The target is a response regulator, or possibly one domain of it: MQSDDVQVLLIEDDSALAQMYRIKLERDGYTVRVAGDGEEAQRLIAEQMPDLIFLDIRLPKMDGLVFLEQLRALERTRNIPVVIVSNYSEQELVSRGFQLGALEYLVKSQTTPGRLSEGVPEWSRPYFYPADPTDDNGNS

The starting binder was an 83-residue minibinder: MTKREIMEEVLEVIKEYNEENPELSDSGKNIAKQLELLFEQELDFLVDSAEKILKVIIEAFKKMEFGEKYVKKLEKLLEELKQ

A model of the two together, with the target as the first chain:
């Protein structure tokens, strides 16, 4: 069981919290990159495809659910596993996150770095998000 | 003081903040509630990485609403870790 090959992208604008998560994840053998906004996240994904994304939906420049929607719209990024980690747990946000294929919706005030680390082996397994039916009709 | 004793004193500072600012901690507007949970569930990790963790905690308190009043105590604890 090799955990040191897993590429984690953490999208979190709070630098203290990002460092807490990173310290634990790296200690447990994962490779971690951090993005503070959606543009940086897209650049990092283009440089190296992550095996798992931890996504905060309340980012300073972009709604994280919009970011997730953008990932799901493109064949290249549609199947990246995503776990949402957010301060907000309102029913509509949680429902929308799962509609967009989030594997889990974790509330920051109830989530430790250890909880993230323990989940990585399961969450980083191959994931499939169904394509829009119109994309299957030979437009590729 | 041992690393564990120092980190337990850090937890007491976090608890004081959370008791005095329950609305901020419960709302998730800062990491203070996550920090308390972290100390309850992952203390061994915190002690093993005590200096890195305490530096992060100090920077967090400098940015948190009403957190600055605790920073001097935390900085004193960091100096004890470095010995």
């Amino acid at each position: 069981m090799q955990s040191d090959d897993v590429q984690v992208l953490l999208i979190e604008d709070d630098s203290a919290l990002a460092q807490m998560y990173r310290i634990k994840l790296e200690r447990d053998g994962y490779t971690v990159r951090v993005a503070g906004d959606g543009e940086e996240a897209q650049r990092l994904i283009a440089e190296q495809m992550p095996d798992l994304i931890f996504l905060d939906i309340r980012l300073p420049k972009m709604d994280g659910l919009v970011f997730l929607e953008q990932l799901r719209a493109l064949e290249r990024t549609r199947n990246i596993p995503v776990v949402i980690v957010s301060n907000y747990s309102e029913q509509e946000l949680v429902s929308r996150g799962f509609q967009l294929g989030a594997l889990e919706y974790l509330v920051k005030s109830q989530t430790t770095p250890g909880r993230l680390s323990e989940g990585v082996p399961e969450w980083s397994r191959p994931y499939f998000y169904p394509a829009d039916p119109t994309d299957d009709n030979g437009n590729s | 003081m041992t690393k564990r004793e120092i980190m337990e004193e850090v937890l007491e500072v976090i608890k004081e903040y959370n008791e005095e600012n329950p609305e901020l901690s419960d709302s998730g507007k800062n990491i203070a509630k996550q920090l308390e949970l972290l100390f309850e569930q992952e203390l061994d990790f915190l002690v093993d990485s005590a200096e890195k963790i305490l530096k992060v905690i100090i920077e967090a308190f400098k940015k948190m609403e009403f957190g600055e009043k605790y920073v001097k105590k935390l900085e004193k604890l960091l100096e004890e870790l470095k010995q």

The site had two main parts. One target helix offered a hydrophobic face made of Ala16, Leu17, Met20 and Ile23, with Asp14 just ahead of it and the positively charged Lys24 and Arg27 at its far end. Alongside ran a polar loop, Lys108 to Thr112, leading into a helix that began with Pro113 and Gly114.

The binder's second helix spanned both parts, its third lay along the hydrophobic face, and Glu42, in the loop between them, reached the target's Thr112 and Gly114. Each new design was compared with its parent, the best design up to that point. All structures and binding effects here are computed predictions, which only experiments could confirm.

## Design 1: Leu35, Ser49 and Ile53

Swapping leucine 35 to tyrosine, serine 49 to threonine and isoleucine 53 to valine weakened the modelled interaction. On the second helix, Tyr35 kept leucine's contact with the target's Met20, added Ala16 and Leu17, and hydrogen-bonded to Asp14. On the third, Thr49 settled against target Ile23, but the shorter Val53 lost Ile23 and only grazed Met20. That loss may have outweighed the gains, though the swaps were not tested separately.

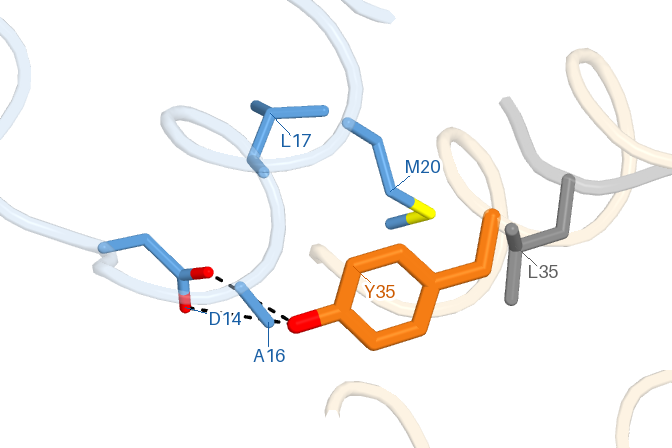
Leucine 35 to tyrosine, with the old side chain in gray, the new one in orange, and target Asp14, Ala16, Leu17 and Met20 in blue. In every panel, a dashed line is a polar contact in that particular model; the text goes by what most predictions agree on, which may be fewer bonds.

## Design 2: Ser49

With serine 49 changed to phenylalanine, the modelled interaction got weaker. Serine had only brushed the target's Ile23 and Arg27, whereas the ring rested against both. The added contact does not explain the decline.

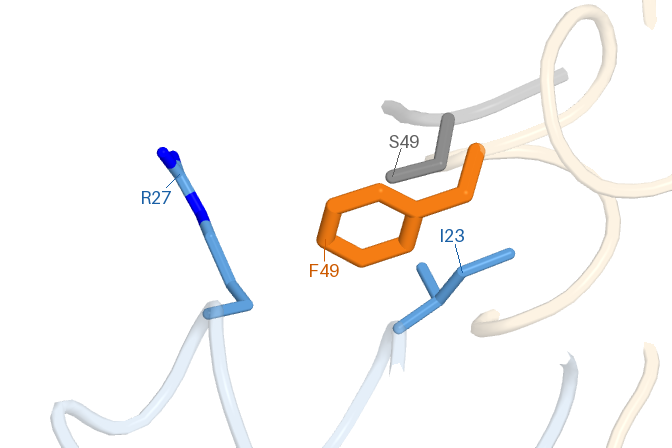
Serine 49 to phenylalanine, beside target Ile23 and Arg27.

## Design 3: Glu42, Ile53 and Ile57

This design combined glutamate 42 to asparagine, isoleucine 53 to arginine and isoleucine 57 to threonine, and the modelled interaction became much weaker. The binder could no longer be placed reliably. In the parent, Glu42 had hydrogen-bonded to the target's Thr112 and the Gly114 backbone, while both isoleucines lay against Met20. Shortening a bonding side chain and bringing polar groups to a greasy patch could each have contributed.

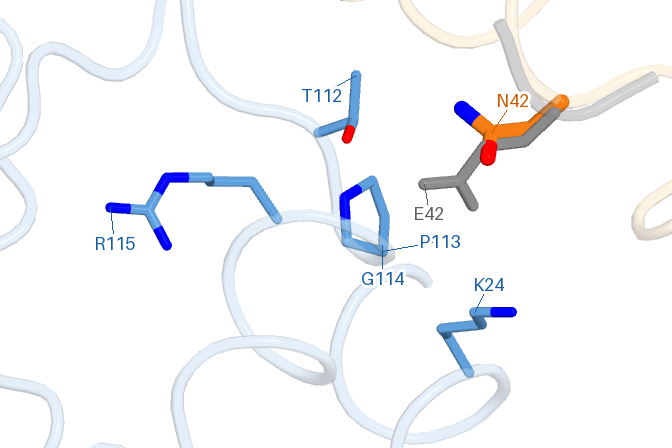
Glutamate 42 to asparagine, with the variant laid onto the parent's pose near target Thr112, Pro113 and Gly114.

## Design 4: Phe45

A single swap on the third helix, phenylalanine 45 to histidine, left the modelled interaction far weaker. Phenylalanine had touched the target's Ile23, Lys24 and Arg27. Histidine kept only the latter two, and binder Glu42 also lost its hydrogen bond to the target's Gly114 backbone. A smaller, more polar ring probably suited this hydrophobic surface less well.

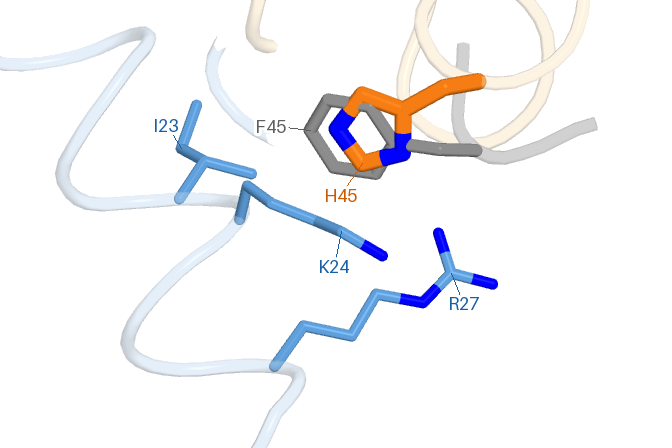
Phenylalanine 45 to histidine, among target Ile23, Lys24 and Arg27.

## Design 5: Glu42

Changing glutamate 42 to tyrosine sharply weakened the modelled interaction, and no dependable binding arrangement emerged. Glutamate's hydrogen bonds to target Thr112 and Gly114 had been at the start of a helix, where exposed backbone NH groups welcome a negative charge. A bulky, neutral ring was probably a poor substitute.

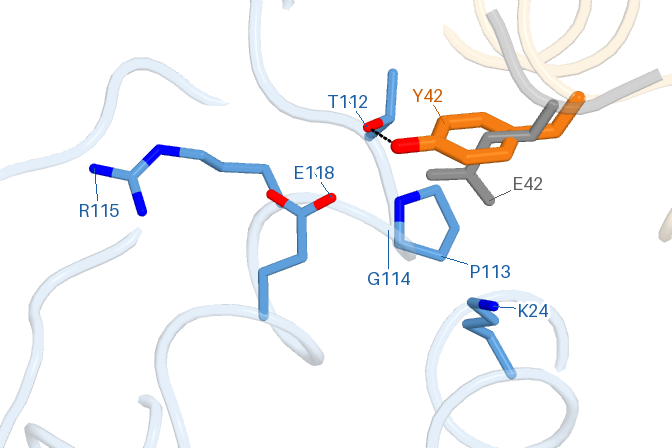
Glutamate 42 to tyrosine, near target Thr112, Pro113, Gly114 and Arg115.

## Design 6: Lys52

Trimming lysine 52 to serine left the modelled interaction about the same. This third-helix lysine had leaned on the target's Ile23, which serine scarcely reached, so the contact seemed to count for little. The parent kept its lysine.

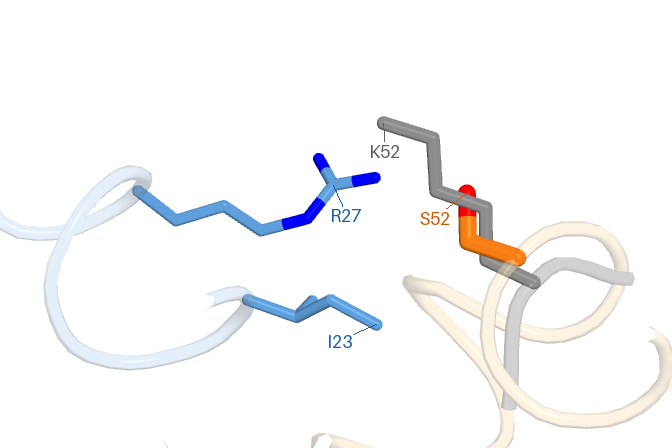
Lysine 52 to serine, with target Ile23 and Arg27.

## Design 7: Leu37

On the second helix, leucine 37 to methionine made the modelled interaction stronger. Leucine had sat against Gln110 and Thr112 in the target's loop, while methionine met Ser109. Its flexible, unbranched chain may have followed the loop's shape more comfortably, although the shift in contacts alone does not establish that. This design became the parent.

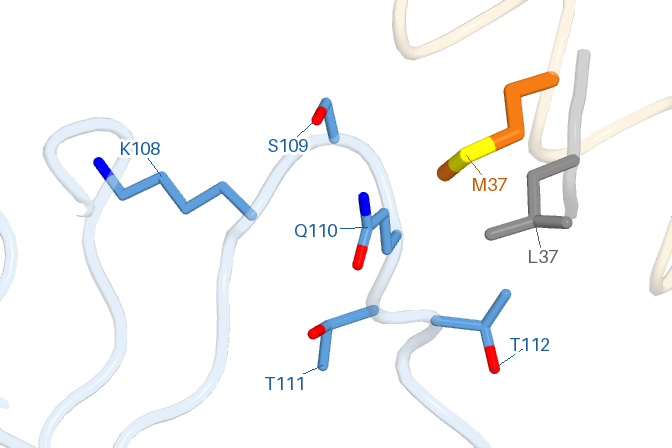
Leucine 37 to methionine, along the target loop from Lys108 to Thr112.

## Design 8: Ile31, Phe45 and Lys52

Isoleucine 31 to arginine, phenylalanine 45 to serine and lysine 52 to alanine together gave a much weaker modelled interaction, with no trustworthy pose. Arginine put a charge where the second helix had met the target's Ala16 and Leu17. Serine removed a ring that had touched Ile23, Lys24, Arg27 and, in this parent, Pro113. Both seem likelier causes than the alanine, since shortening Lys52 had been tolerated before.

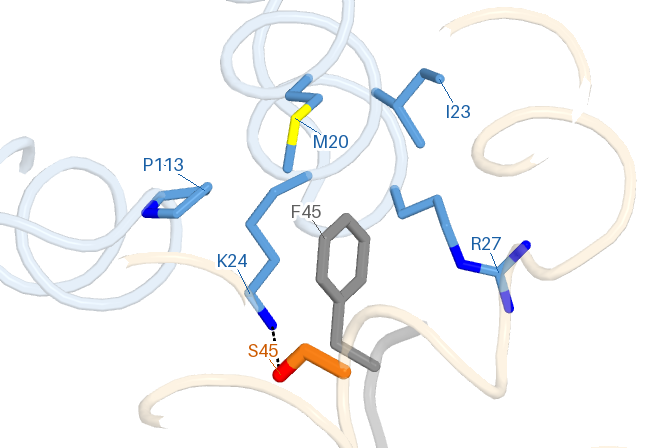
Phenylalanine 45 to serine, near target Ile23, Lys24, Arg27 and Pro113.

## Design 9: Phe45

Phenylalanine 45 to tyrosine added just a hydroxyl, and the modelled interaction weakened. Tyrosine hydrogen-bonded to the target's Met20 backbone and stayed against Lys24 and Pro113, but gave up Ile23 and Arg27. Elsewhere, binder Ile31 and Leu35 gained contacts, while Lys63 lost its hydrogen bond to target Ser15. As with histidine, a more polar ring had left Ile23, suggesting that this contact mattered.

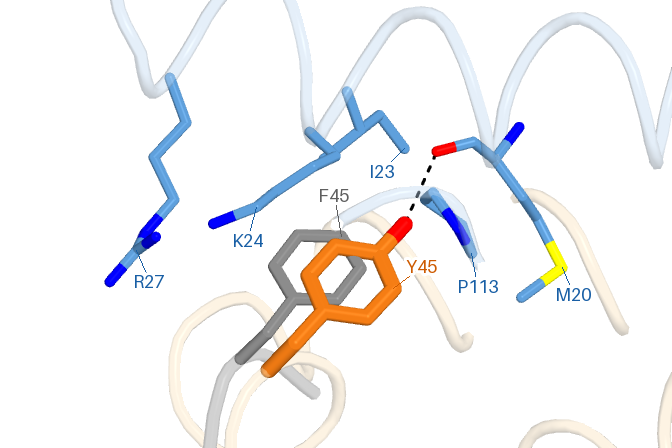
Phenylalanine 45 to tyrosine, with target Met20, Ile23, Lys24, Arg27 and Pro113.

## Design 10: Ala50

Swapping alanine 50 to serine made no appreciable difference to the modelled interaction. Neither side chain made lasting contact with the target from this spot on the third helix, and the swap was not kept.

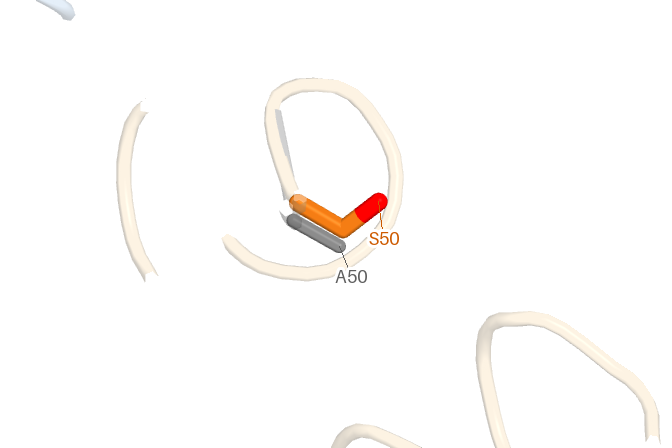
Alanine 50 to serine, with no target residue close enough to draw.

## Design 11: Glu42, Phe45 and Ile53

After glutamate 42 to phenylalanine, phenylalanine 45 to asparagine and isoleucine 53 to histidine, the modelled interaction was far weaker and the binder's placement uncertain. Phe42 had no side-chain group for bonding to the target's Thr112 and Gly114, while the other swaps set polar groups where hydrophobic ones had met Ile23 and its neighbours. Any of these mismatches could have hurt.

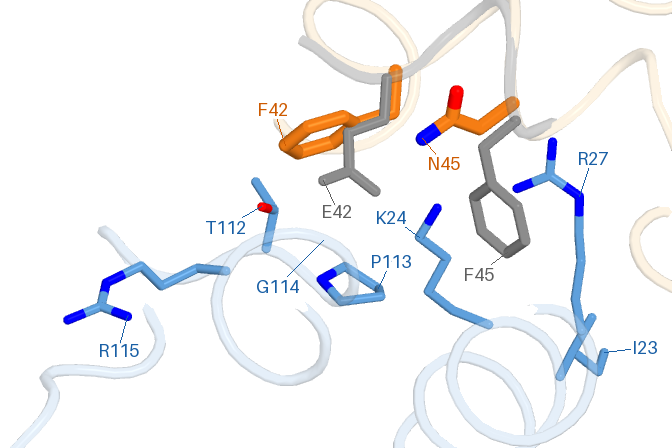
Phenylalanine 45 to asparagine and glutamate 42 to phenylalanine, laid onto the parent's pose near target Ile23, Lys24, Thr112 and Gly114.

## Design 12: Glu23, Ser27 and Gly67

Here the swaps were glutamate 23 to aspartate in a loop, serine 27 to arginine on the second helix and glycine 67 to alanine on the fourth. The modelled interaction got much stronger. Positions 23 and 67 had no persistent target contact before or after, and the binder's new Arg27 only skimmed target Asp14.

The larger changes were elsewhere. Binder Lys33 met the target's Ser109, and Gln34 gained contact with Leu17 and a hydrogen bond to the Thr111 backbone. Meanwhile, binder Gln41 drew away from Thr112, and Ile53 from Met20 and Ile23. Attraction to Asp14, or a helix steadied by alanine, might have favored this fit, but no single swap can be credited. All three passed into the new parent.

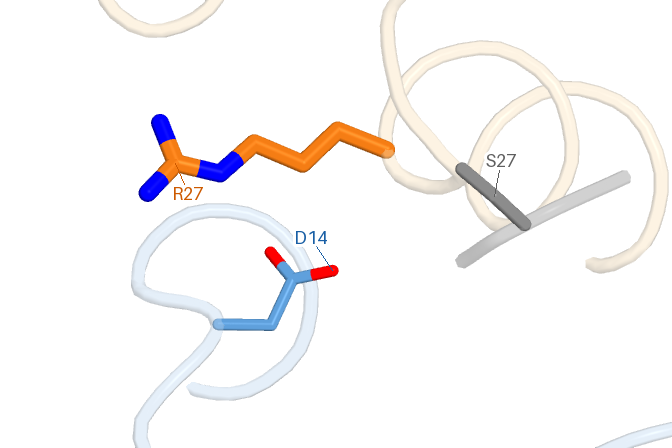
Serine 27 to arginine near target Asp14, with the old binder laid onto the new pose.

## Design 13: Met37, Leu38 and Ile53

Methionine 37 to histidine, leucine 38 to valine and isoleucine 53 to methionine weakened the modelled interaction. In the parent, Met37 lay along the target loop from Ser109 to Thr112, which histidine hardly reached. Val38 kept target Pro113 and added Met20 and Thr112, and Met53 also met Met20. However, binder Lys33 and Gln34 lost their newly gained contacts, suggesting that extra packing elsewhere could not make up for a looser fit along the loop.

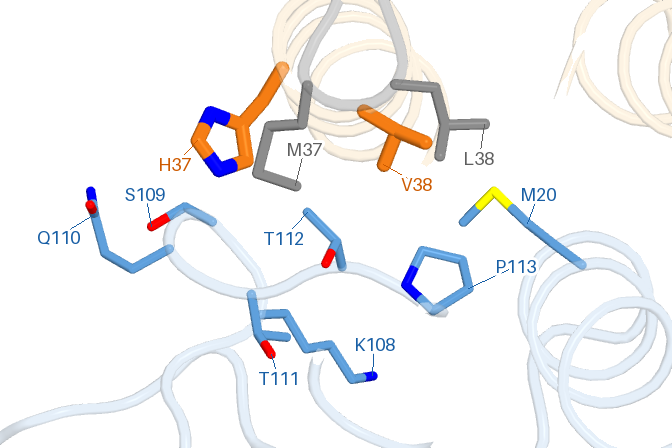
Methionine 37 to histidine and leucine 38 to valine, with target Met20 and Lys108 through Pro113.

## Design 14: Met37, Phe45 and Asp48

With methionine 37 to isoleucine, phenylalanine 45 to tryptophan and aspartate 48 to isoleucine, the modelled interaction grew much weaker. Ile37 largely let go of the target loop, Trp45 lost target Ile23 and Arg27, and Ile48 still touched that arginine but could not form aspartate's salt bridge. Binder Gln34 also lost its hydrogen bonds to the loop's backbone. With both parts of the site disturbed, the cause could not be traced to one swap.

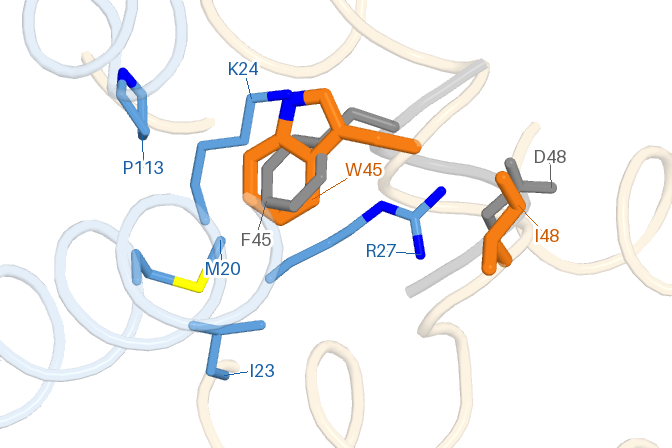
Phenylalanine 45 to tryptophan and aspartate 48 to isoleucine, near target Ile23, Lys24, Arg27 and Pro113.

## Design 15: Gln34, Met37 and Val56

Glutamine 34 to isoleucine, methionine 37 to threonine and valine 56 to methionine greatly weakened the modelled interaction, leaving the bound position unresolved. Isoleucine could not replace glutamine's hydrogen bonds to the target backbone at Lys108 and Thr111, and threonine lacked methionine's reach. Met56 also added bulk where valine had fitted against target Ala16 and Gln19. Losing hold of the loop is one plausible explanation.

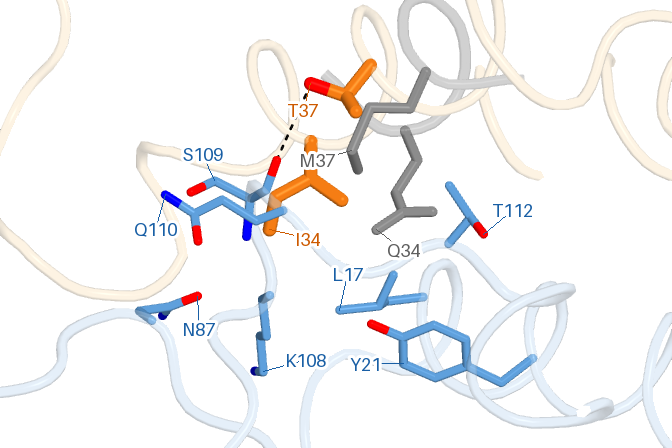
Glutamine 34 to isoleucine and methionine 37 to threonine, near target Leu17, Lys108, Ser109, Gln110 and Thr112.

## Design 16: Lys52

Reversing a charge, lysine 52 to glutamate, left the modelled interaction essentially unchanged. Glutamate rested on the target's Ile23 as lysine had. Binder Asp48 lost its salt bridge to target Arg27, which suggests that the bridge was not essential. The parent stayed as it was.

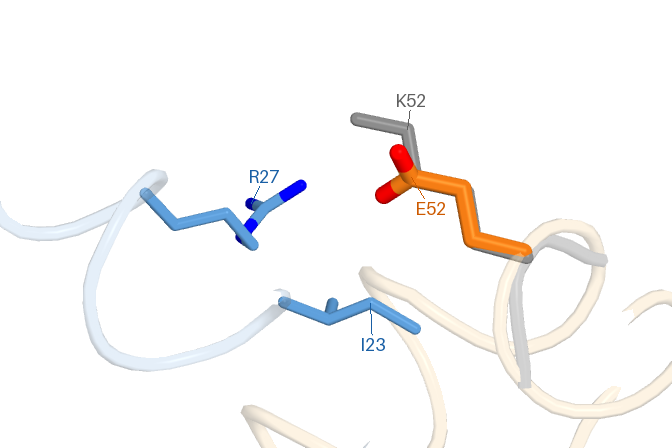
Lysine 52 to glutamate, beside target Ile23 and Arg27.

## Design 17: Asn30

When the second helix's asparagine 30 went to serine, the modelled interaction held steady. Both side chains made only glancing contacts around the target's Asp14. Binder Arg27 gained a salt bridge to Asp14, and Ile31 reached target Met20, but these brought no net predicted benefit and the swap was dropped.

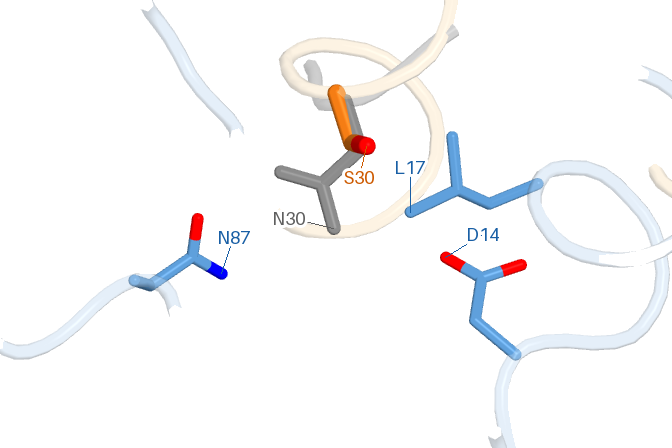
Asparagine 30 to serine, with target Asp14, Leu17 and Asn87.

## Design 18: Asn21, Met37 and Lys52

Asparagine 21 to phenylalanine, methionine 37 to leucine and lysine 52 to glutamate produced a modelled interaction about as strong as the parent's. Position 21, in a binder loop, remained clear of the target. Leu37 covered target Gln110 to Thr112 but missed Ser109, while Glu52 formed a salt bridge with target Arg27. That bridge and new contacts around target Asp14 may have offset the return to leucine, or methionine may have mattered less in this parent. None of the swaps was kept.

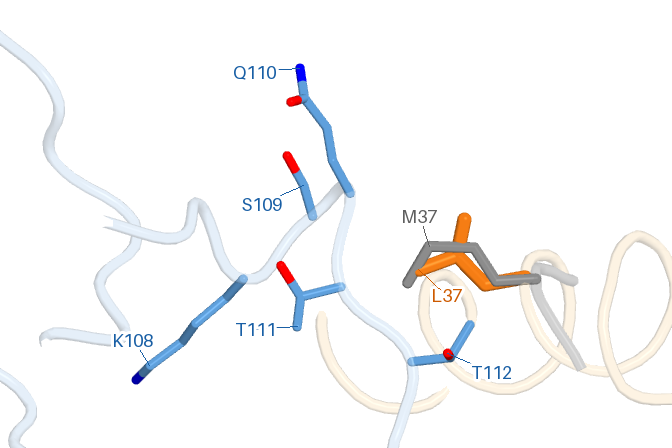
Methionine 37 to leucine, along target Lys108 through Thr112.

## Design 19: Arg27, Lys33 and Phe45

Changing the binder's arginine 27 to lysine, lysine 33 to serine and phenylalanine 45 to glutamate made the modelled interaction far weaker, and no convincing complex was predicted. Lys27 preserved a positive charge, while Ser33 shortened a side chain that had met target Ser109. Glutamate might look like a match for the target's Lys24 and Arg27, but the earlier single swaps at position 45 make the missing hydrophobic ring the leading suspect.

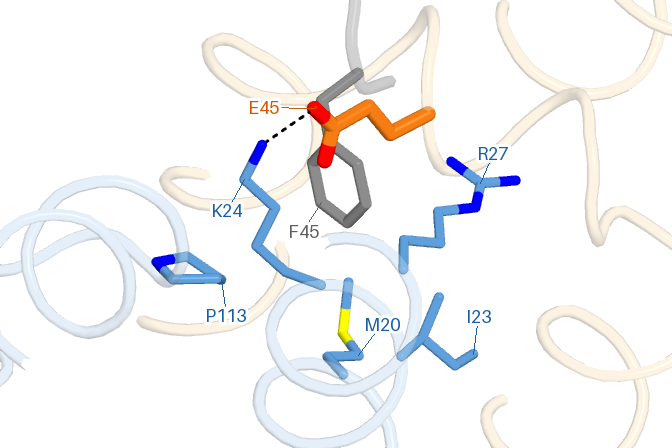
Phenylalanine 45 to glutamate, among target Met20, Ile23, Lys24, Arg27 and Pro113.

## What the predictions favor

Design 12 was the best overall, with a modelled interaction much stronger than the starting binder's and a confidently predicted interface. It carried glutamate 23 to aspartate, serine 27 to arginine, leucine 37 to methionine and glycine 67 to alanine.

Its sequence was: MTKREIMEEVLEVIKEYNEENPDLSDRGKNIAKQLEMLFEQELDFLVDSAEKILKVIIEAFKKMEFAEKYVKKLEKLLEELKQ

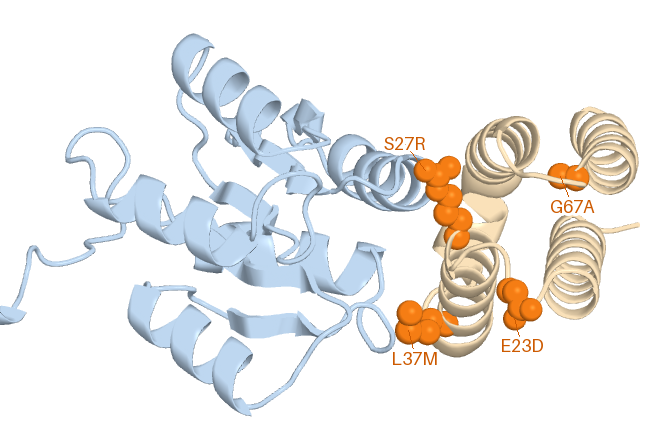
The final complex, with the target in pale blue, the binder in pale orange and the side chains that differ from the start as orange spheres.

The predictions most clearly favor two binder residues: phenylalanine at 45, against the target's Ile23, Lys24, Arg27 and Pro113, and glutamate at 42, hydrogen-bonded to Thr112 and the Gly114 backbone. Along the target loop they favor a flexible hydrophobic side chain at 37, with methionine beating leucine in the one direct comparison. Glutamine at 34 appears useful for bonding to that loop's backbone, though it was never changed alone.

Binder Ile31, Leu38 and Val56 supply the surrounding hydrophobic contact, Lys33 meets target Ser109, and Asp48 pairs with target Arg27. The binder's Asp23, Arg27 and Ala67 are supported only as a set, while positions 30, 50 and 52 tolerated the single swaps tried.

The predictions argue against polar replacements at 45, aromatic rings at 42 or 49, and combinations that bring polar groups onto the hydrophobic face or loosen the fit along the loop. They favor a binder that holds the target's helix and loop together over one that gains contacts on one at the expense of the other.